# Side-chain changes in a minibinder against a DUF2384 domain-containing protein

The target was a DUF2384 domain-containing protein from Xanthomonadaceae.

Target sequence: MFPQITTFACRRCAAAQRRALASQWLVATEVSARLGAQPCGDGHGASELRREGKLLGVYVKHPYPSYRFPTWQFSVDGKTAEHLAEILTVLRSSGSFQREPEALRRTSGWGEVEWFMSPHALLSGATPAAVLTDDPASVPRAAQIEFKLNDR

Starting binder sequence: SEKLKIELLQKLSKIIREIYRQRVAEARAARAAAGEDVDSEEAQIEIDDDLWFEKTSLRVQASRLTIELAA

Folding the sequences together gives this model.
Amino acid sequence: MFPQITTFACRRCAAAQRRALASQWLVATEVSARLGAQPCGDGHGASELRREGKLLGVYVKHPYPSYRFPTWQFSVDGKTAEHLAEILTVLRSSGSFQREPEALRRTSGWGEVEWFMSPHALLSGATPAAVLTDDPASVPRAAQIEFKLNDR
Amino acid sequence: SEKLKIELLQKLSKIIREIYRQRVAEARAARAAAGEDVDSEEAQIEIDDDLWFEKTSLRVQASRLTIELAA
């Protein structure tokens, strides 16, 4: 028995929540401006950095397919937060999102946002996103501990 | 009790991932039975997005329980 009726109601609420969050976040051109890219092409647009695992973007379908970039991943100087790429690697390659490893590189970004924006027990109930600027080293450590497979 | 906190977190994280994997499998099966695409990257993103709310709720509750039980 599929819970489609209940899921339908929850799905609409989830979509509305994602739209509300994404509406506060940056488009690709705003990210490039924050990163201080030279006009003639420091090369990588936000999309390239996202595909390389160096930047977190979330997929939005409306008003047209595009990505939005959470603002909390940027430090005061405009660069991405310390350890961001390391954290994303841990989340994506440890099977943390219940997909095969080869599929983890192509995410909507919402799984990672869920991790970053949920209270975390190893951060005393703070969210990883809130801790990124104050205690950046604690965030990759929390991810590594949570998703660690025994190396025995 | 830091070791207890870590053990609880790791176990609950594994349980949530298993529940999520099962829900994704069910959603894929339902879409396949309806004749819908289940293998494209867009279809996989849509299934994940549909289940995002449930996953978030479970993780928030698990984090609260871990903090309370380890305190």

All structures and effects on binding were computed, and none was measured by experiment.

## Leucine 9 to lysine

The predicted binding verdict on leucine 9 to lysine in the binder: greatly worsened. Leu9 had rested against target His120, Leu122 and Glu146, whereas the candidate could not be placed reliably on the target. A long, charged side chain probably fitted poorly there. The starting design remained the current lead.

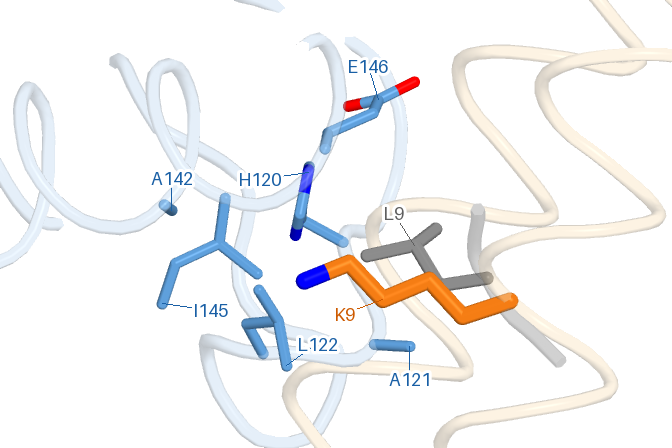
Leucine 9 to lysine, overlaid on the earlier pose, with the old side chain gray, the new one orange, and target residues including His120, Leu122 and Glu146 blue. These views use one predicted model apiece and draw its polar contacts as dashes; the discussion ignores those that don't recur across predictions.

## Serine 13 to valine

The serine 13 to valine candidate underperformed the current lead in predicted binding. Ser13 had hydrogen-bonded to target Glu146. Valine touched target Glu146 and Phe147 but had no hydroxyl to offer the carboxylate, which may explain the decline.

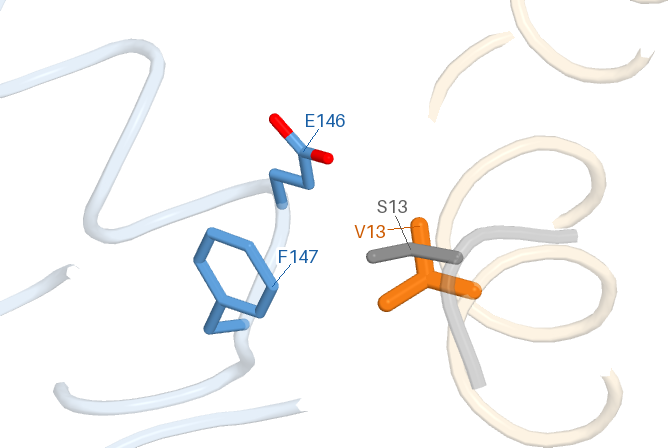
Serine 13 to valine beside target Glu146 and Phe147.

## Serine 13 to glutamate, arginine 17 to glutamate and glutamate 26 to isoleucine

Judged against the current lead, serine 13 to glutamate, arginine 17 to glutamate and glutamate 26 to isoleucine together diminished predicted binding. Glu13 hydrogen-bonded to target Ser96 instead of Glu146, and put a negative charge near the latter. Glu17 bonded to the backbone of target Gly95 but lost Phe147, while position 26 stayed off the interface. Charge repulsion was a plausible cause, though no change was tested alone.

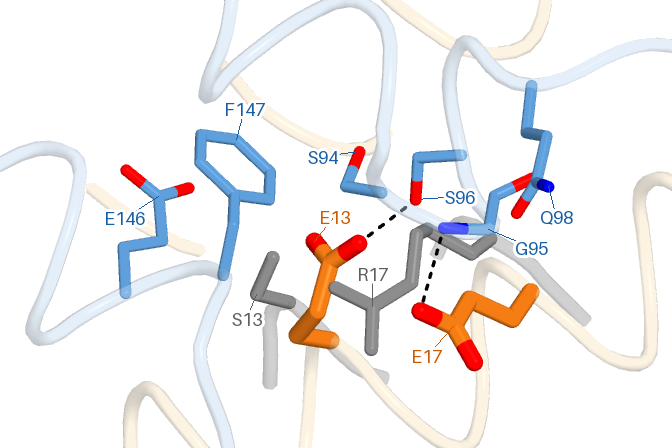
Serine 13 and arginine 17 to glutamate near target Gly95, Ser96, Glu146 and Phe147.

## Glutamine 10 to histidine

For glutamine 10 to histidine, the verdict was worsened predicted binding. Gln10 had hydrogen-bonded to the backbone of target Ile145 and leaned on Glu146. Histidine lay against target Leu149 and Asn150 instead, suggesting that its ring could not reproduce the flexible amide's bond.

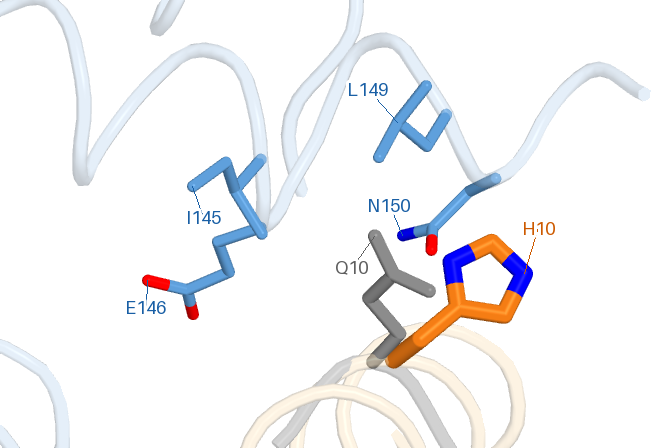
Glutamine 10 to histidine with target Ile145, Glu146, Leu149 and Asn150.

## Glutamate 26 to methionine, glutamate 42 to tryptophan and aspartate 49 to tryptophan

The candidate combining glutamate 26 to methionine, glutamate 42 to tryptophan and aspartate 49 to tryptophan paralleled the current lead in modelled binding. Trp42 met target Tyr59 and Pro65, where glutamate had only grazed the surface. Trp49 kept a backbone hydrogen bond with target Arg18 but traded the bond to Ser108 for broader packing. Met26 made no lasting contact. Gains and losses may have cancelled, and the changes were dropped.

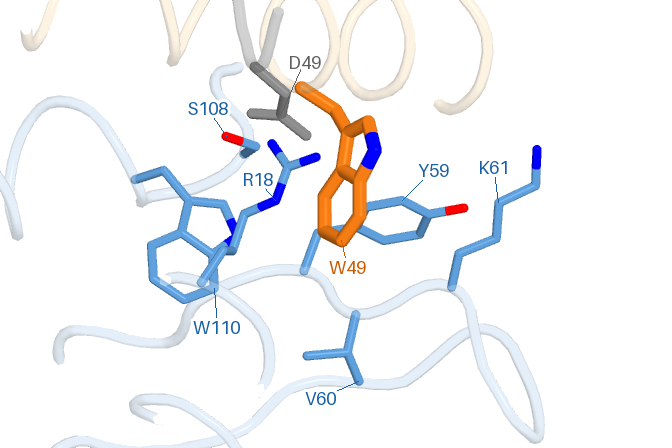
Aspartate 49 to tryptophan among target Arg18, Tyr59, Val60, Ser108 and Trp110.

## Alanine 30 to threonine, glutamate 41 to lysine and arginine 59 to glutamate

Relative to the current lead, alanine 30 to threonine, glutamate 41 to lysine and arginine 59 to glutamate sharply diminished predicted binding. No dependable complex emerged. Ala30 had been off the interface, but Glu41 had touched target Arg106, and Arg59 had formed salt bridges with target Glu114 and Glu146. Both reversals probably brought like charges together, though their shares could not be separated.

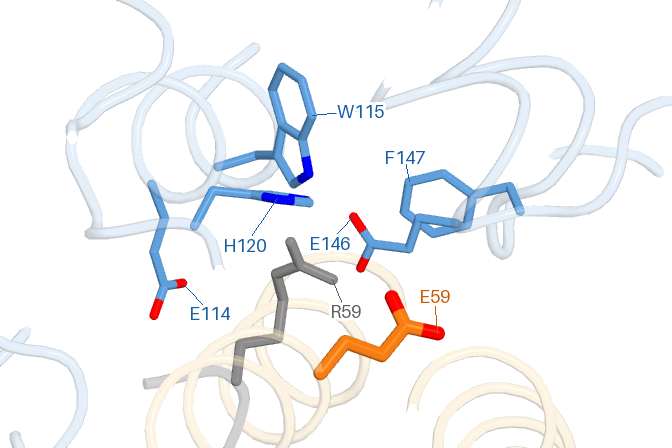
Arginine 59 to glutamate near target Glu114 and Glu146.

## Isoleucine 6 to phenylalanine

The computed binding verdict on isoleucine 6 to phenylalanine: worsened. Ile6 had packed against target Ile145, whereas phenylalanine contacted target Leu122. The smaller aliphatic side chain apparently suited this spot better than a ring.

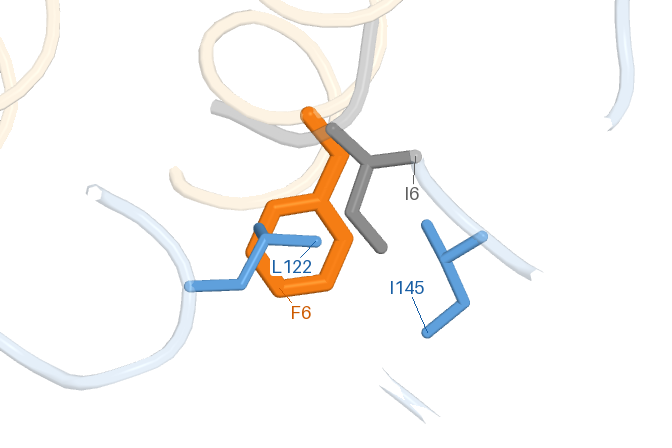
Isoleucine 6 to phenylalanine with target Leu122 and Ile145.

## Arginine 17 to proline, glutamate 18 to serine and aspartate 50 to glutamate

The candidate with arginine 17 to proline, glutamate 18 to serine and aspartate 50 to glutamate fell short of the current lead in predicted binding. Pro17 retained target Ser96 but lost Gly95 and Phe147, and Glu50 lacked aspartate's salt bridge to target Arg11. Position 18 had no stable contact either way. Proline may also have strained the binder's first helix, but no single cause was isolated.

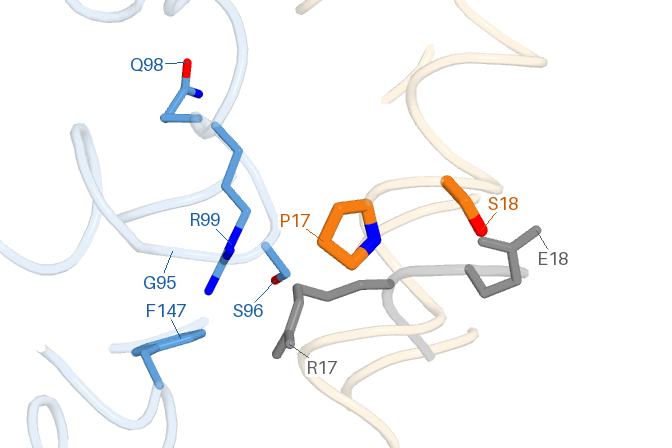
Arginine 17 to proline and glutamate 18 to serine, with target Gly95, Ser96 and Phe147.

## Leucine 9 to threonine

Judged against the current lead, leucine 9 to threonine conferred greatly improved predicted binding. Thr9 still touched target Leu122 and Glu146 but no longer His120. The contacts alone did not explain so large a gain, though a short side chain may have fitted where leucine and lysine were crowded. This candidate became the current lead.

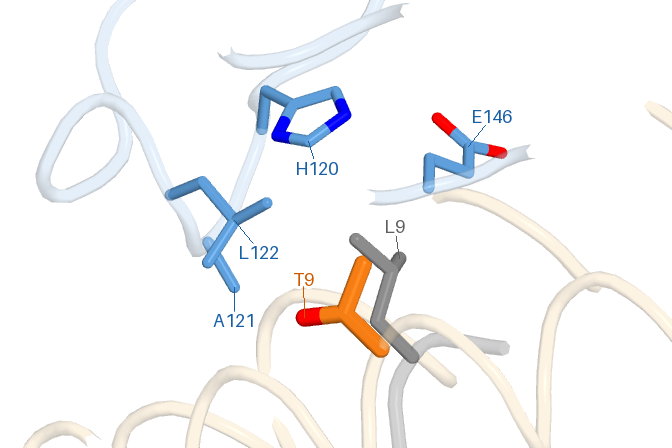
Leucine 9 to threonine beside target His120, Leu122 and Glu146.

## Aspartate 48 to isoleucine

For aspartate 48 to isoleucine, the verdict was improved predicted binding. In the current lead, Asp48 on the second helix only brushed target Arg99 and Ser108, while isoleucine settled against target Glu100. Replacing a little-used negative charge near that acidic residue may have helped. The change was carried forward.

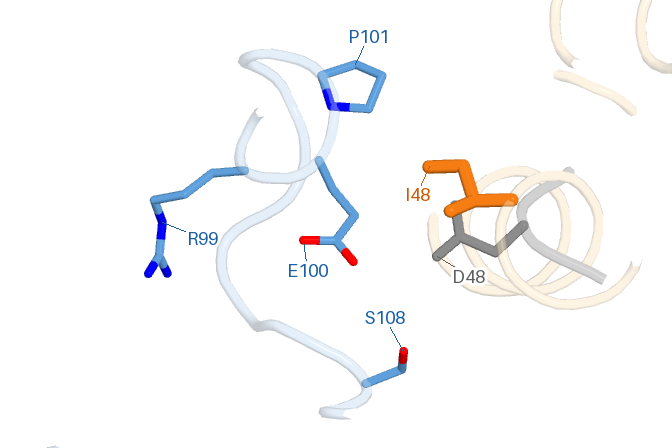
Aspartate 48 to isoleucine near target Arg99, Glu100 and Ser108.

## Isoleucine 67 to leucine

The isoleucine 67 to leucine candidate matched the current lead in predicted binding. Leucine kept the contact with target Ala121 and added Ser124, but binder Ser63 stopped packing against target His120 and Ala121. The exchange appeared even, and the current lead stood.

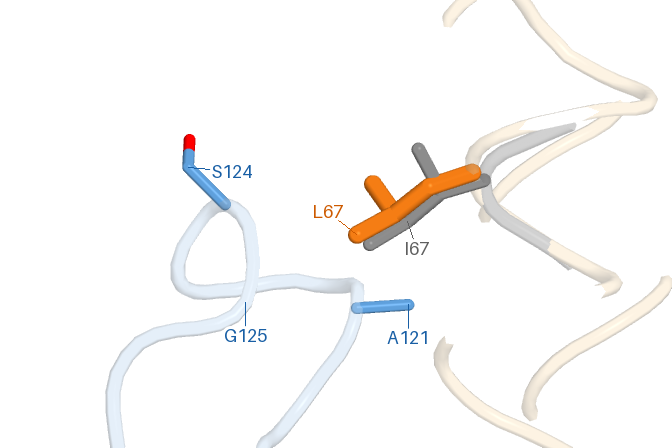
Isoleucine 67 to leucine with target Ala121, Ser124 and Gly125.

## Tryptophan 52 to leucine, phenylalanine 53 to proline and isoleucine 67 to leucine

Compared with the current lead, tryptophan 52 to leucine, phenylalanine 53 to proline and isoleucine 67 to leucine improved predicted binding. Leu52 lost tryptophan's hydrogen bond to the backbone of target Trp110, yet stayed against Trp110 and Glu114 and reached Phe2 and Gly111. Position 53 exchanged target Gln17 for Phe2, Gln4 and Ile5. Binder Thr56 also met target Phe2 and Gln4 and gained a hydrogen bond to Glu114.

Leu67 again reached target Ser124 but had been neutral alone. The gain therefore probably came from one or both of the other changes, whose smaller side chains may have made room for the target's N-terminal segment. All three were carried forward.

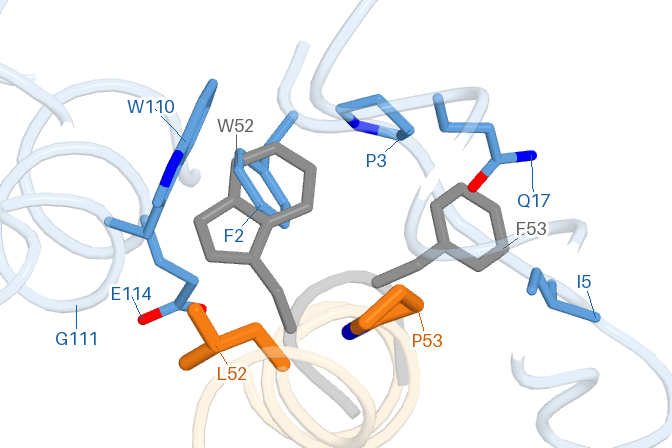
Tryptophan 52 to leucine and phenylalanine 53 to proline among target Phe2, Ile5, Gln17, Trp110 and Glu114.

## Valine 60 to leucine

The predicted binding verdict on valine 60 to leucine: steady. Both side chains lay against target Pro119, so the extra carbon found no new partner. Valine was retained.

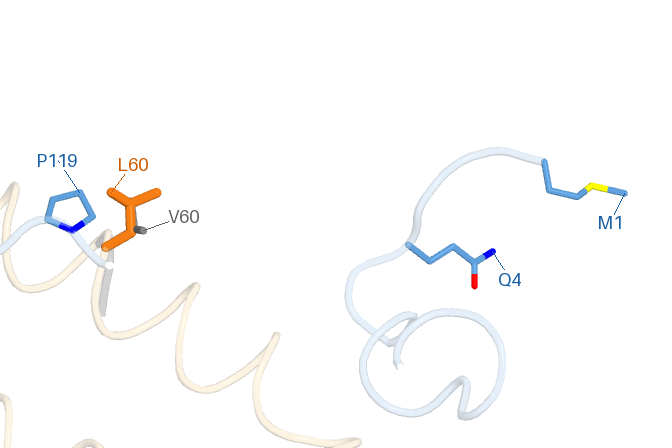
Valine 60 to leucine near target Met1, Gln4 and Pro119.

## Leucine 52 to isoleucine

The leucine 52 to isoleucine candidate paralleled the current lead in computed binding. Isoleucine kept target Trp110, Gly111 and Glu114 but lost Phe2, suggesting that this patch tolerated either branching pattern. Leucine stayed.

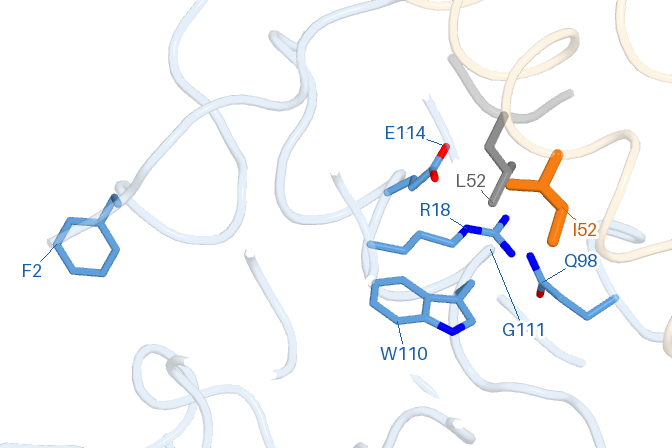
Leucine 52 to isoleucine with target Phe2, Trp110, Gly111 and Glu114.

## Glutamate 41 to methionine, glutamate 54 to aspartate and lysine 55 to arginine

Judged against the current lead, glutamate 41 to methionine, glutamate 54 to aspartate and lysine 55 to arginine left predicted binding about the same. Met41 still touched target Arg106 but lost the salt bridge to it and a hydrogen bond to the backbone of Arg105. Position 54 lost only a marginal contact. Arg55 formed a salt bridge with target Glu114 as binder Arg59 lost its own, perhaps merely moving the interaction. None was kept.

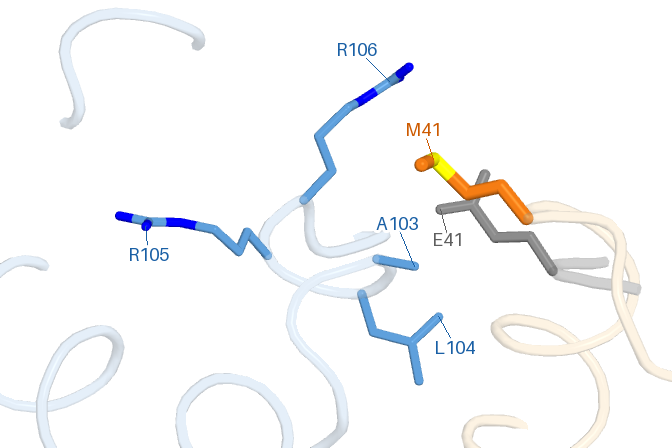
Glutamate 41 to methionine beside target Leu104, Arg105 and Arg106.

## Glutamate 36 to tyrosine

For glutamate 36 to tyrosine, the verdict was steady predicted binding. Glu36, in the binder's loop, had formed a salt bridge with target Arg11, while tyrosine found no lasting partner. That bridge apparently contributed little, and the current lead stood.

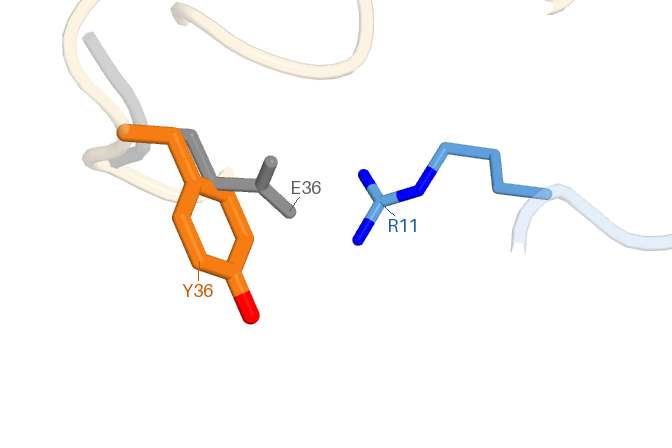
Glutamate 36 to tyrosine with target Arg11.

## Arginine 17 to histidine

The arginine 17 to histidine candidate ran level with the current lead in predicted binding. Arg17 had touched target Gly95 and Phe147. Histidine gave up Phe147 but contacted target Ser96 and hydrogen-bonded to the backbone of Gly95, possibly compensating. Arginine was retained.

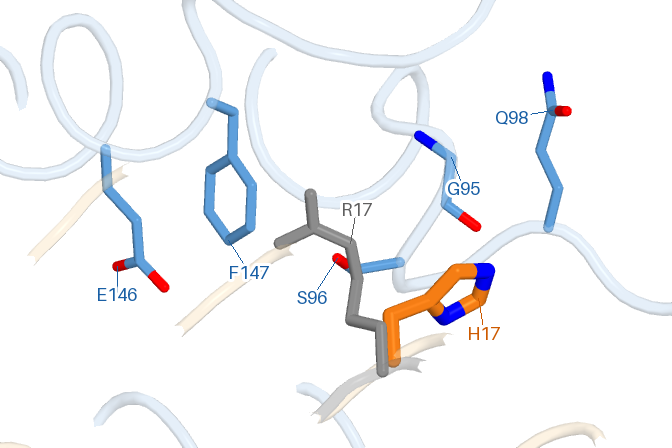
Arginine 17 to histidine near target Gly95, Ser96 and Phe147.

## Aspartate 49 to asparagine

Against the current lead, aspartate 49 to asparagine conferred no appreciable change in predicted binding. Asparagine preserved the backbone hydrogen bond with target Arg18, the bond to Ser108 and the packing against Arg18 and Trp110, so the charge seemed dispensable. The change was not adopted.

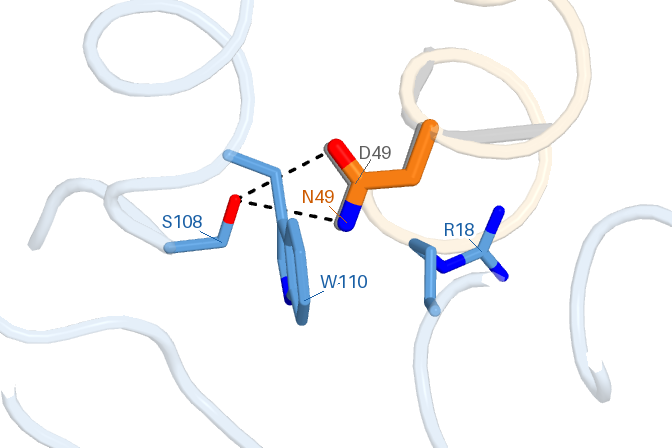
Aspartate 49 to asparagine among target Arg18, Ser108 and Trp110.

## The resulting design

The best design carried Thr9, Ile48, Leu52, Pro53 and Leu67. It was predicted to bind far better than the starting design, with a confidently modelled interface.

Final binder sequence: SEKLKIELTQKLSKIIREIYRQRVAEARAARAAAGEDVDSEEAQIEIIDDLLPEKTSLRVQASRLTLELAA

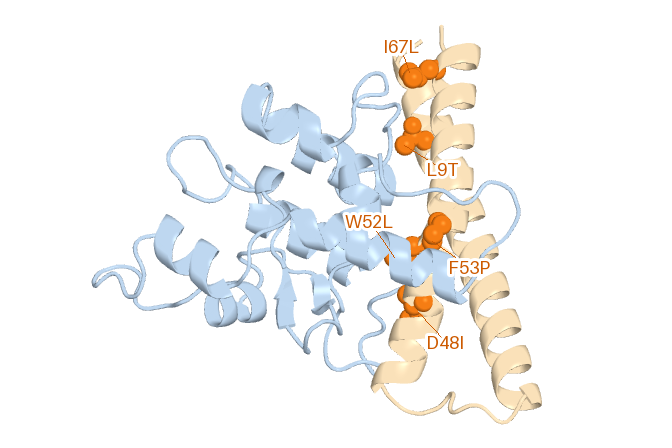
The whole final complex, with the target pale blue, the binder pale orange and side chains that differ from the start as orange spheres.

## What the predictions favored

On the binder's first helix, the predictions favored isoleucine at 6, a compact threonine at 9, and hydrogen-bonding glutamine at 10 and serine at 13, together facing target Leu122, Ile145 and Glu146.

On the second helix, they favored isoleucine over aspartate at 48, and a medium aliphatic residue at 52, against target Trp110, paired with Pro53 by the target's N-terminus. Binder Thr56 and Arg59 supplied polar partners for target Glu114, with Arg59 also bridging to Glu146. Binder positions 17, 36, 49, 60 and 67 each accepted an alternative without benefit.

The changes to avoid were lysine at 9, phenylalanine at 6, histidine at 10 and valine at 13. On the less direct evidence of combined changes, the predictions also disfavored proline at 17, acidic side chains beside target Glu114 and Glu146, and a positive charge beside target Arg106.